A minibinder against a group-specific protein from the Bacillus cereus group

The target was this group-specific protein, or possibly one domain of it: MERNVNLAGVLYKLIADYEAIYGEMIFKFRKDNDEFIYTDIDPRLLKLIGLKREQFVNRTPQEIFSRKETADKLFTIYKEAWGGGKVLYCIIDPLKNVYLISLQEKVKNDEVEEVHGHCIIITAEDNVLDMTEKIISFDYSDFSIELLCYLLLDAACE

The starting design was an 88-residue minibinder: MLIKLYRKGKKVEEITLEELRKIVKEKLKGFAIRVFEEKKSKGKNYEEVQIYNDGKPVLLLVVLDNEYYLFDDLPDFTDEEIKEELGL

Folding the sequences together gives this model.
Amino acid sequence: MERNVNLAGVLYKLIADYEAIYGEMIFKFRKDNDEFIYTDIDPRLLKLIGLKREQFVNRTPQEIFSRKETADKLFTIYKEAWGGGKVLYCIIDPLKNVYLISLQEKVKNDEVEEVHGHCIIITAEDNVLDMTEKIISFDYSDFSIELLCYLLLDAACE
Amino acid sequence: MLIKLYRKGKKVEEITLEELRKIVKEKLKGFAIRVFEEKKSKGKNYEEVQIYNDGKPVLLLVVLDNEYYLFDDLPDFTDEEIKEELGL
């Protein structure tokens, strides 16, 4: 049987490997009627987005992200995760910081109680070589690894 | 290794990773989101990378049977057209 390319598998492993070394960095949200409300966030993420905790917790994506279309896309992503979908995505901000995020639902009494976003951060200048080395070290096809380098590190790659 | 580039009304092209990089860079002028999905259709496992710029879809990359397909002109390509083209 031929082995399929597994881009998502590399990225899930990358998140897990970083968390094993540096600890989890998580944000959380719940569904409230037809909205998603942030309930918690790691202080390291707060610092990067430049908000105080009180400005993030109990807010929606629409209240935090200035562009409506971006907030609406995040809403759709959160809706997929809340519905039991496995969601893996990255955000590249205008400053070329790359956030790789895995959404995991947390279930209590057979109902989704909360979604946790497991996040790792790649800065354009400080982490490019480290992330490249980690991606290259995975035992996947060379083309898959090069593709991921371009998709994740494009702004930082020469 | 080469990527098959699909554009509406145009002949399928083969492009390099460097050409993909240029296409992605030209499309991404704002806040970018890339969603990575594992999918199954007609007994085949494949992966999609859905690429958004400022919340709007701009590119779709499909990885199927160790081959790479890039769909440009994304609002114009429907899900059904993509699946028909790739045998999914």
């Amino acid at each position: 049987m031929e082995r399929n390319v597994n881009l998502a598998g590399v990225l899930y492993k990358l998140i897990a490997d970083y968390e094993a070394i540096y600890g989890e960095m998580i944000f959380k949200f719940r569904k409230d009627n037809d909205e998603f409300i942030y309930t918690d966030i790691d202080p390291r993420l707060l610092k990067l987005i430049g908000l105080k905790r009180e400005q993030f917790v109990n807010r929606t994506p629409q209240e935090i992200f200035s562009r409506k279309e971006t907030a609406d896309k995040l809403f759709t992503i959160y809706k997929e995760a809340w519905g039991g979908g496995k969601v893996l995505y990255c955000i590249i901000d205008p400053l070329k910081n790359v956030y790789l995020i895995s959404l995991q639902e947390k279930v209590k009494n057979d109902e989704v109680e909360e979604v946790h976003g497991h996040c790792i951060i790649i800065t354009a200048e400080d982490n490019v070589l480290d992330m490249t080395e980690k991606i290259i070290s995975f035992d996947y096809s060379d083309f898959s690894i090069e593709l991921l380098c371009y998709l994740l590190l494009d702004a930082a790659c020469e | 290794m080469l990527i098959k580039l699909y554009r509406k009304g145009k002949k399928v092209e083969e492009i390099t990773l460097e050409e993909l990089r240029k296409i992605v860079k030209e499309k991404l002028k704002g806040f970018a989101i890339r969603v990575f999905e594992e999918k199954k259709s007609k007994g085949k496992n494949y992966e999609e990378v859905q690429i958004y710029n400022d919340g709007k879809p701009v590119l779709l990359l499909v990885v199927l049977d160790n081959e790479y397909y890039l769909f440009d002109d994304l609002p114009d390509f429907t899900d059904e057209e993509i699946k028909e083209e790739l045998g999914l």

The site combined an exposed strand edge, target residues L88 to I92, with the helices around it. The binder's third strand paired with that edge through backbone hydrogen bonds from A32, R34 and F36. On one side, the binder's I33, V35 and Y52 met the target helix carrying K73, L74 and I77. On the other, its M1, L17 and Y68 lay against the helix carrying target F143, L147 and Y150. All structures and binding outcomes here were computed, and none was measured in an assay. Each variant was built on the current lead, initially the starting design, and compared with it.

With R34S and E47L, binding was predicted to be comparable, and the lead stayed as it was. Serine kept the backbone hydrogen bond to target C90 but lost the arginine's packing and its hydrogen bond to the backbone of target L151. Leucine at 47, in the fourth strand, still touched target L7 but could not replace the glutamate's hydrogen bonds to the backbone of L7 and A8. Neither original side chain seemed essential, although new contacts from the binder's F31 and F36 may have offset the losses.

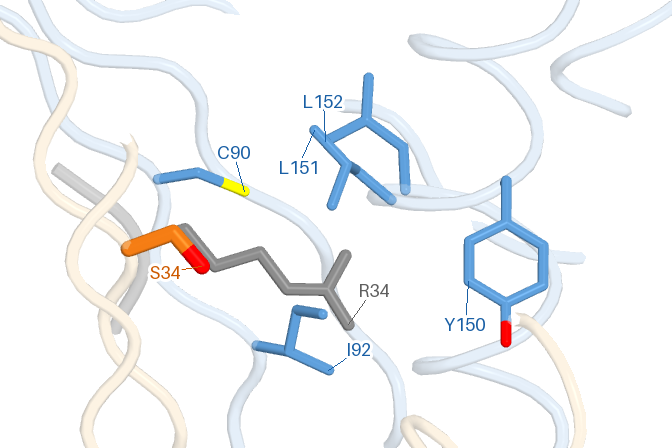
R34S near target C90, I92 and L151, with the old side chain gray, the new one orange and target residues blue. Throughout, dashed lines are the polar contacts of just the one model drawn; some don't hold up in repeat predictions, and the text doesn't count them.

What I3V and G30T produced was far weaker predicted binding. The model could not place this variant reliably, so there were no new contacts to read. In the lead, I3 in the first strand rested on target F143, while the loop residue G30 only grazed target I92. Valine has less reach, and threonine restricts a backbone that glycine leaves flexible, but either mutation could have been responsible.

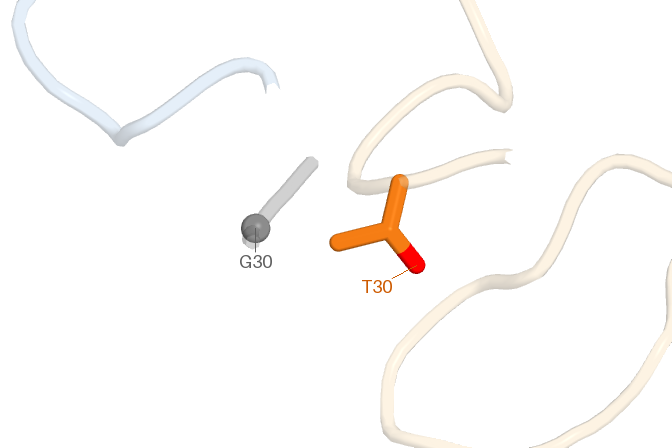
G30T, with no target residue close enough to be drawn.

D54G and L61M were evaluated together, and the computed call was strongly unfavorable. The loop residue D54 had formed a salt bridge with target R67, and L61 in the fifth strand had lain against target L147. No dependable complex emerged. Glycine may have loosened the loop, or the more flexible methionine may have fitted the hydrophobic patch less well.

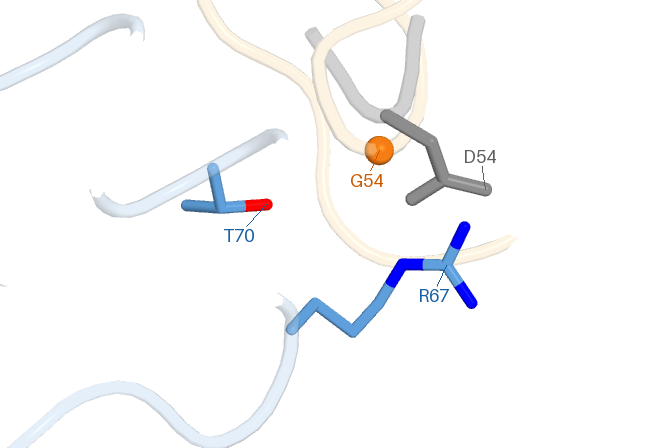
D54G beside target R67 and T70.

After E47K and D54F, the binder was expected to bind far more loosely, and its position on the target became uncertain. Lysine cannot accept hydrogen bonds from the backbone at target L7 and A8 as glutamate did, and phenylalanine put a bulky, uncharged ring where aspartate had met target R67. Since leucine had been tolerated at 47, losing those hydrogen bonds was unlikely to be the whole explanation.

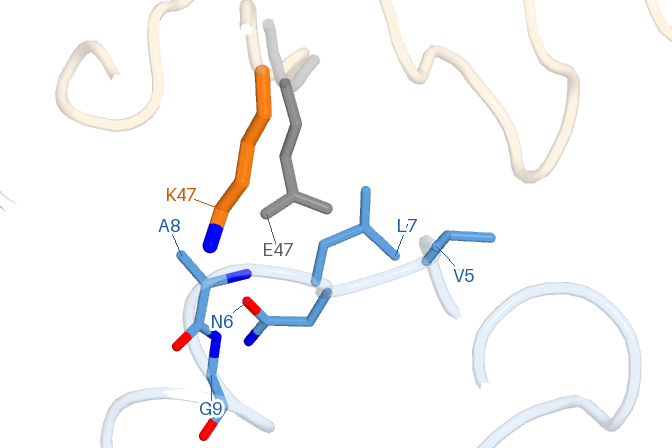
E47K beside target N6, L7 and A8.

With F36M and D65E, binding was likely to be much poorer. The F36 ring had sat against target L11 and L88, at one end of the paired strands, whereas D65 was in a loop with no persistent target contact. That made the loss of the flat, rigid ring the stronger suspect, though the model offered no reliable arrangement to check this against.

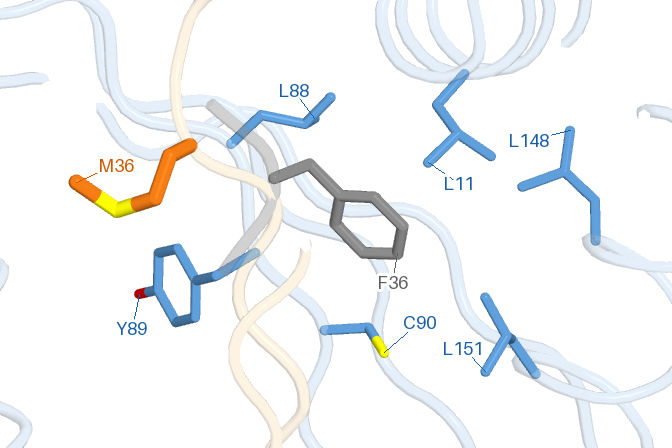
F36M among target L11, L88, C90 and L148.

I33F and Y52Q produced much weaker modelled binding, with no well-defined complex. I33 had nestled against target K73 and L74, and Y52, on the neighboring strand, had both leaned on K73 and hydrogen-bonded to it. Phenylalanine may have crowded that space, while glutamine offers less surface to the lysine's aliphatic stem. The two effects could not be separated.

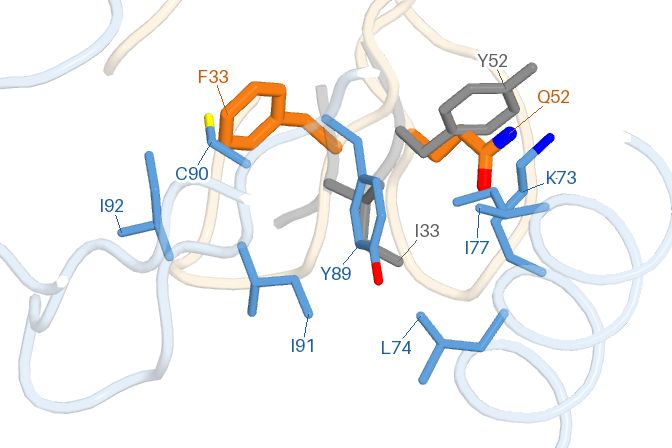
I33F and Y52Q near target K73, L74 and I77.

For I51A and D54N, the predicted effect was neutral, and neither was kept. I51, in the fourth strand, had only brushed target L151, so alanine gave up little. Asparagine still rested against target R67 without forming a salt bridge. The charge at 54 therefore looked dispensable, at least with a polar side chain of the same size.

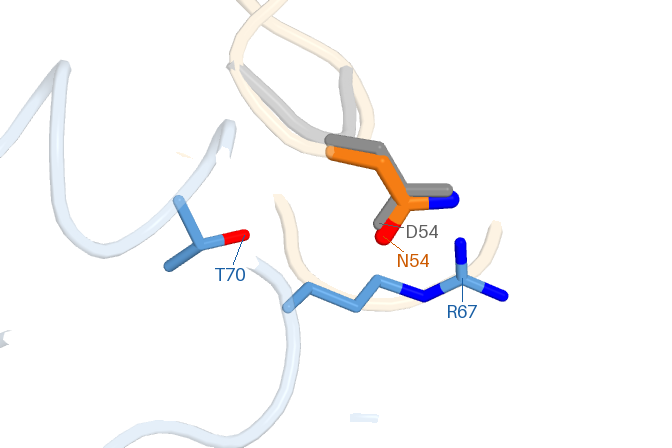
D54N beside target R67 and T70.

After F36V and D54N, the binder was predicted to bind more loosely. Valine preserved the backbone hydrogen bond and packing with target L88, but touched target A8 in place of L11. Asparagine again stayed against target R67. Because D54N had just been tolerated, the likelier cause was a valine too short to fill the ring's place.

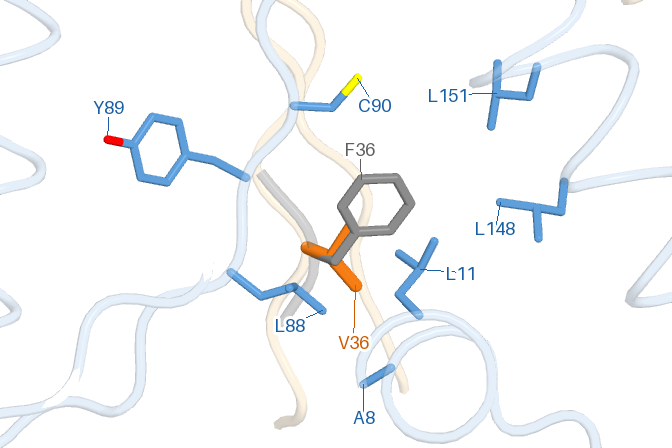
F36V among target A8, L11 and L88.

With F36Y and E47A, binding was expected to be far poorer, and the model found no convincing placement. Tyrosine kept the ring but brought a hydroxyl toward the greasy surroundings of target L11 and L88, where it might have lacked room or a partner. Alanine also removed the side chain that had reached target N6, L7 and A8, so the blame remained shared.

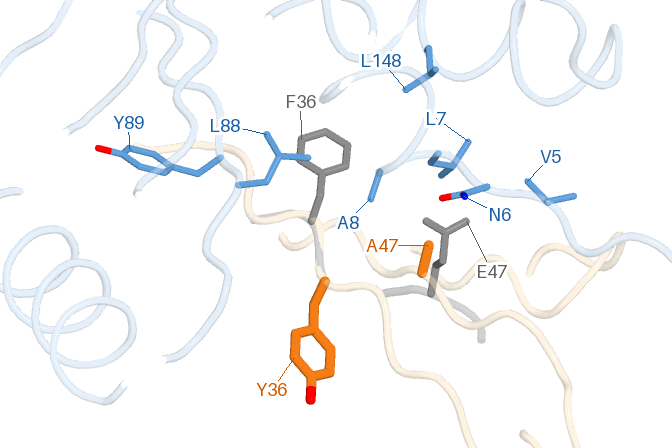
F36Y and E47A near target N6, L7, A8 and L88.

What F31L and N66Y produced was tighter predicted binding, and this variant became the current lead. F31, in the loop before the pairing strand, had touched target F65, T70, I91 and D93, while leucine retained only I91. In another loop, N66 had skimmed target N4 and V5, and the larger tyrosine reached the target's own M1. The binder's R34 also lost its packing against target L151. These contacts did not readily explain the gain, and neither mutation was tested alone.

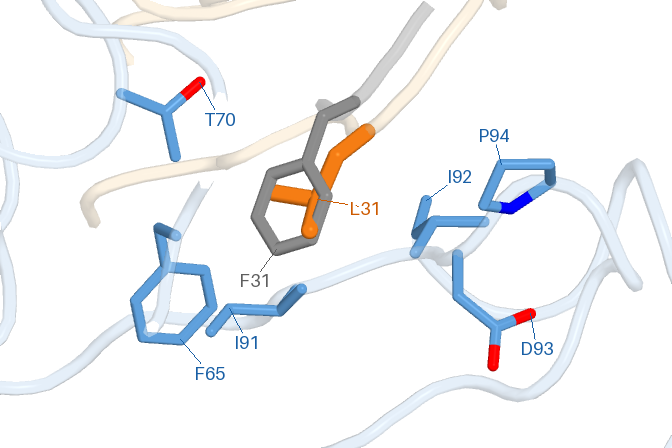
F31L among target F65, T70, I91 and D93.

For A32G and R34L, the computed verdict was strongly unfavorable, with no trustworthy complex. Both lay in the pairing strand, where A32 hydrogen-bonded to the backbone of target I92 and R34 to that of C90. The arginine also lay against both residues. Glycine can make the same backbone bond but is a poor strand former, so it may have destabilized the pairing; the leucine's contribution could not be judged here.

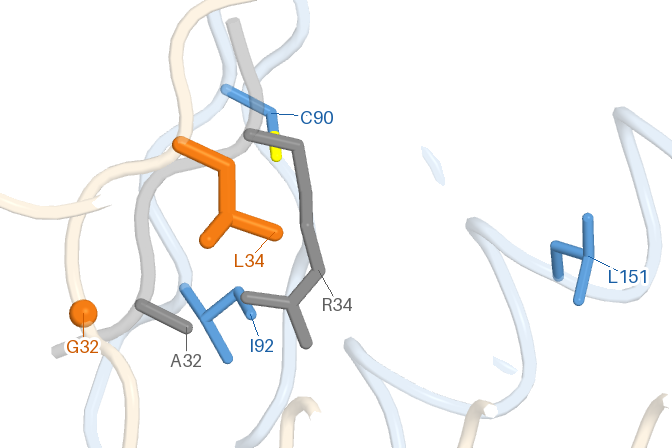
R34L and A32G beside target C90, I92 and L151.

After L17E and F36Y, the binder was likely to bind much more loosely and could not be positioned with confidence. L17, on the first helix, had sat among target F143, E146, L147 and Y150. Glutamate would put a charge into that largely hydrophobic patch, next to an acidic residue. Tyrosine at 36 had now appeared in two poor variants, but again with a plausible second culprit.

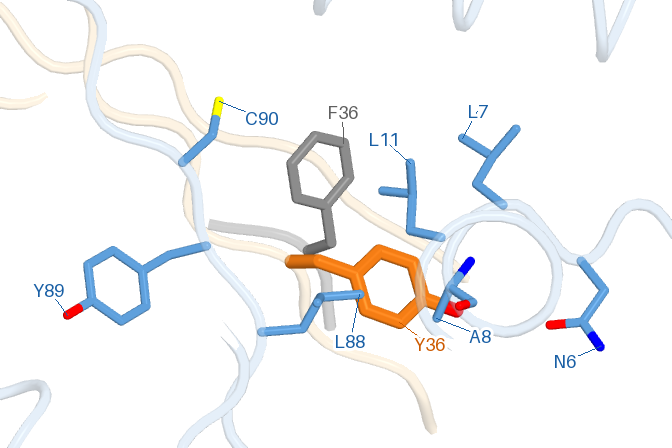
F36Y near target L7, L11 and L88.

With L31G and F36M, predicted binding was far poorer, and no reliable arrangement was found. Glycine removed the side chain resting on target I91, and methionine again replaced the ring against target L11 and L88. A second setback with a different partner added to the suspicion that methionine did not suit position 36.

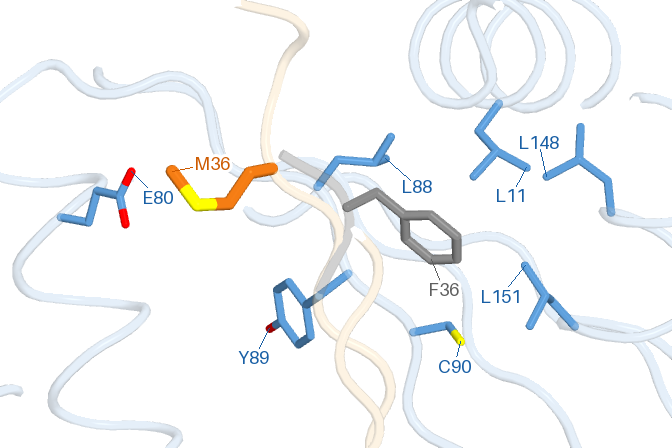
F36M among target L11, L88 and L148.

M1P and R34L produced much tighter predicted binding, and both were carried forward in the new lead. Proline touched target F143 as methionine had. Leucine kept the backbone bond to target C90 and packed on I92 and L151, a nonpolar setting that plausibly suited it better than arginine. Elsewhere, the binder's F36 reached target L148, its V63 met target L7, and its L28 formed a backbone hydrogen bond to target K96, while its R21 lost the salt bridge to target D154. Neither mutation could take sole credit, but the result pointed to A32G as the likelier problem in the earlier R34L variant.

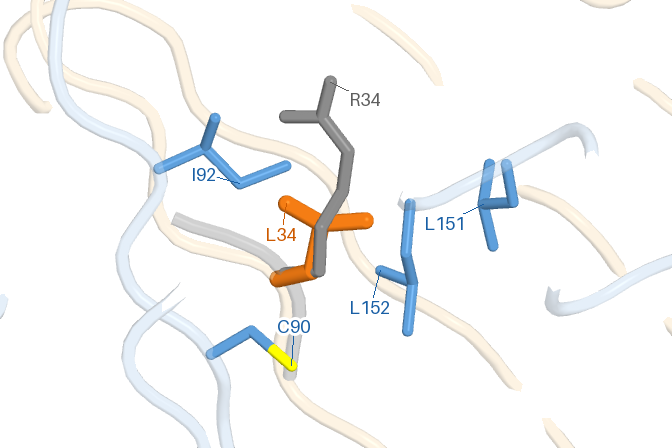
R34L beside target C90, I92 and L151.

For E18R and R21H, both on the first helix, the predicted effect was neutral, and the lead was unchanged. Arginine at 18 lay against target Y150, which glutamate had scarcely reached. Histidine at 21 kept the contact with Y150, added one with target D154, and hydrogen-bonded to the backbone of both. The extra contacts brought no evident benefit.

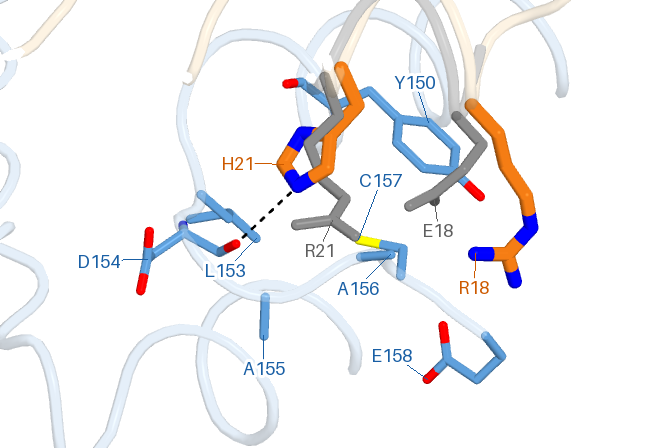
R21H and E18R near target Y150, L153 and D154.

The best design overall carried M1P, F31L, R34L and N66Y. It was predicted to bind far better than the start, with a confidently modelled interface in which its Y66 rested on target R3 and its K25 formed a salt bridge with target D154.

Its sequence was: PLIKLYRKGKKVEEITLEELRKIVKEKLKGLAILVFEEKKSKGKNYEEVQIYNDGKPVLLLVVLDYEYYLFDDLPDFTDEEIKEELGL

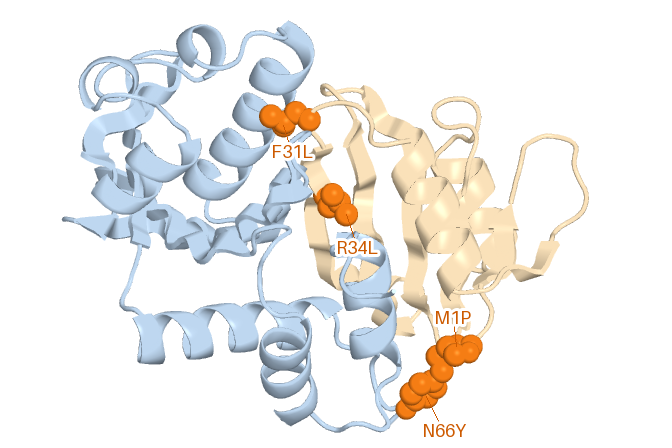
The whole final complex, with the target pale blue, the binder pale orange and side chains that differ from the start as orange spheres.

The predictions favored a binder that paired its strand at positions 32, 34 and 36 with target I92, C90 and L88, and covered the nearby nonpolar surface. Phenylalanine was preferred at 36, against target L11, L88 and L148; every variant with methionine, tyrosine or valine there fared worse. Leucine suited 34, against target I92 and L151, and sufficed at 31, against I91. The best design also kept I33 and Y52 around target K73, and L17 and Y68 on the helix bearing target L147, with P1 on F143.

Charge seemed less important at the margins, where leucine was tolerated at 47 and asparagine at 54. The predictions argued against glycine in or just before the pairing strand, a charge at 17, and drastic size changes at 54, although each of those warnings came from paired mutations.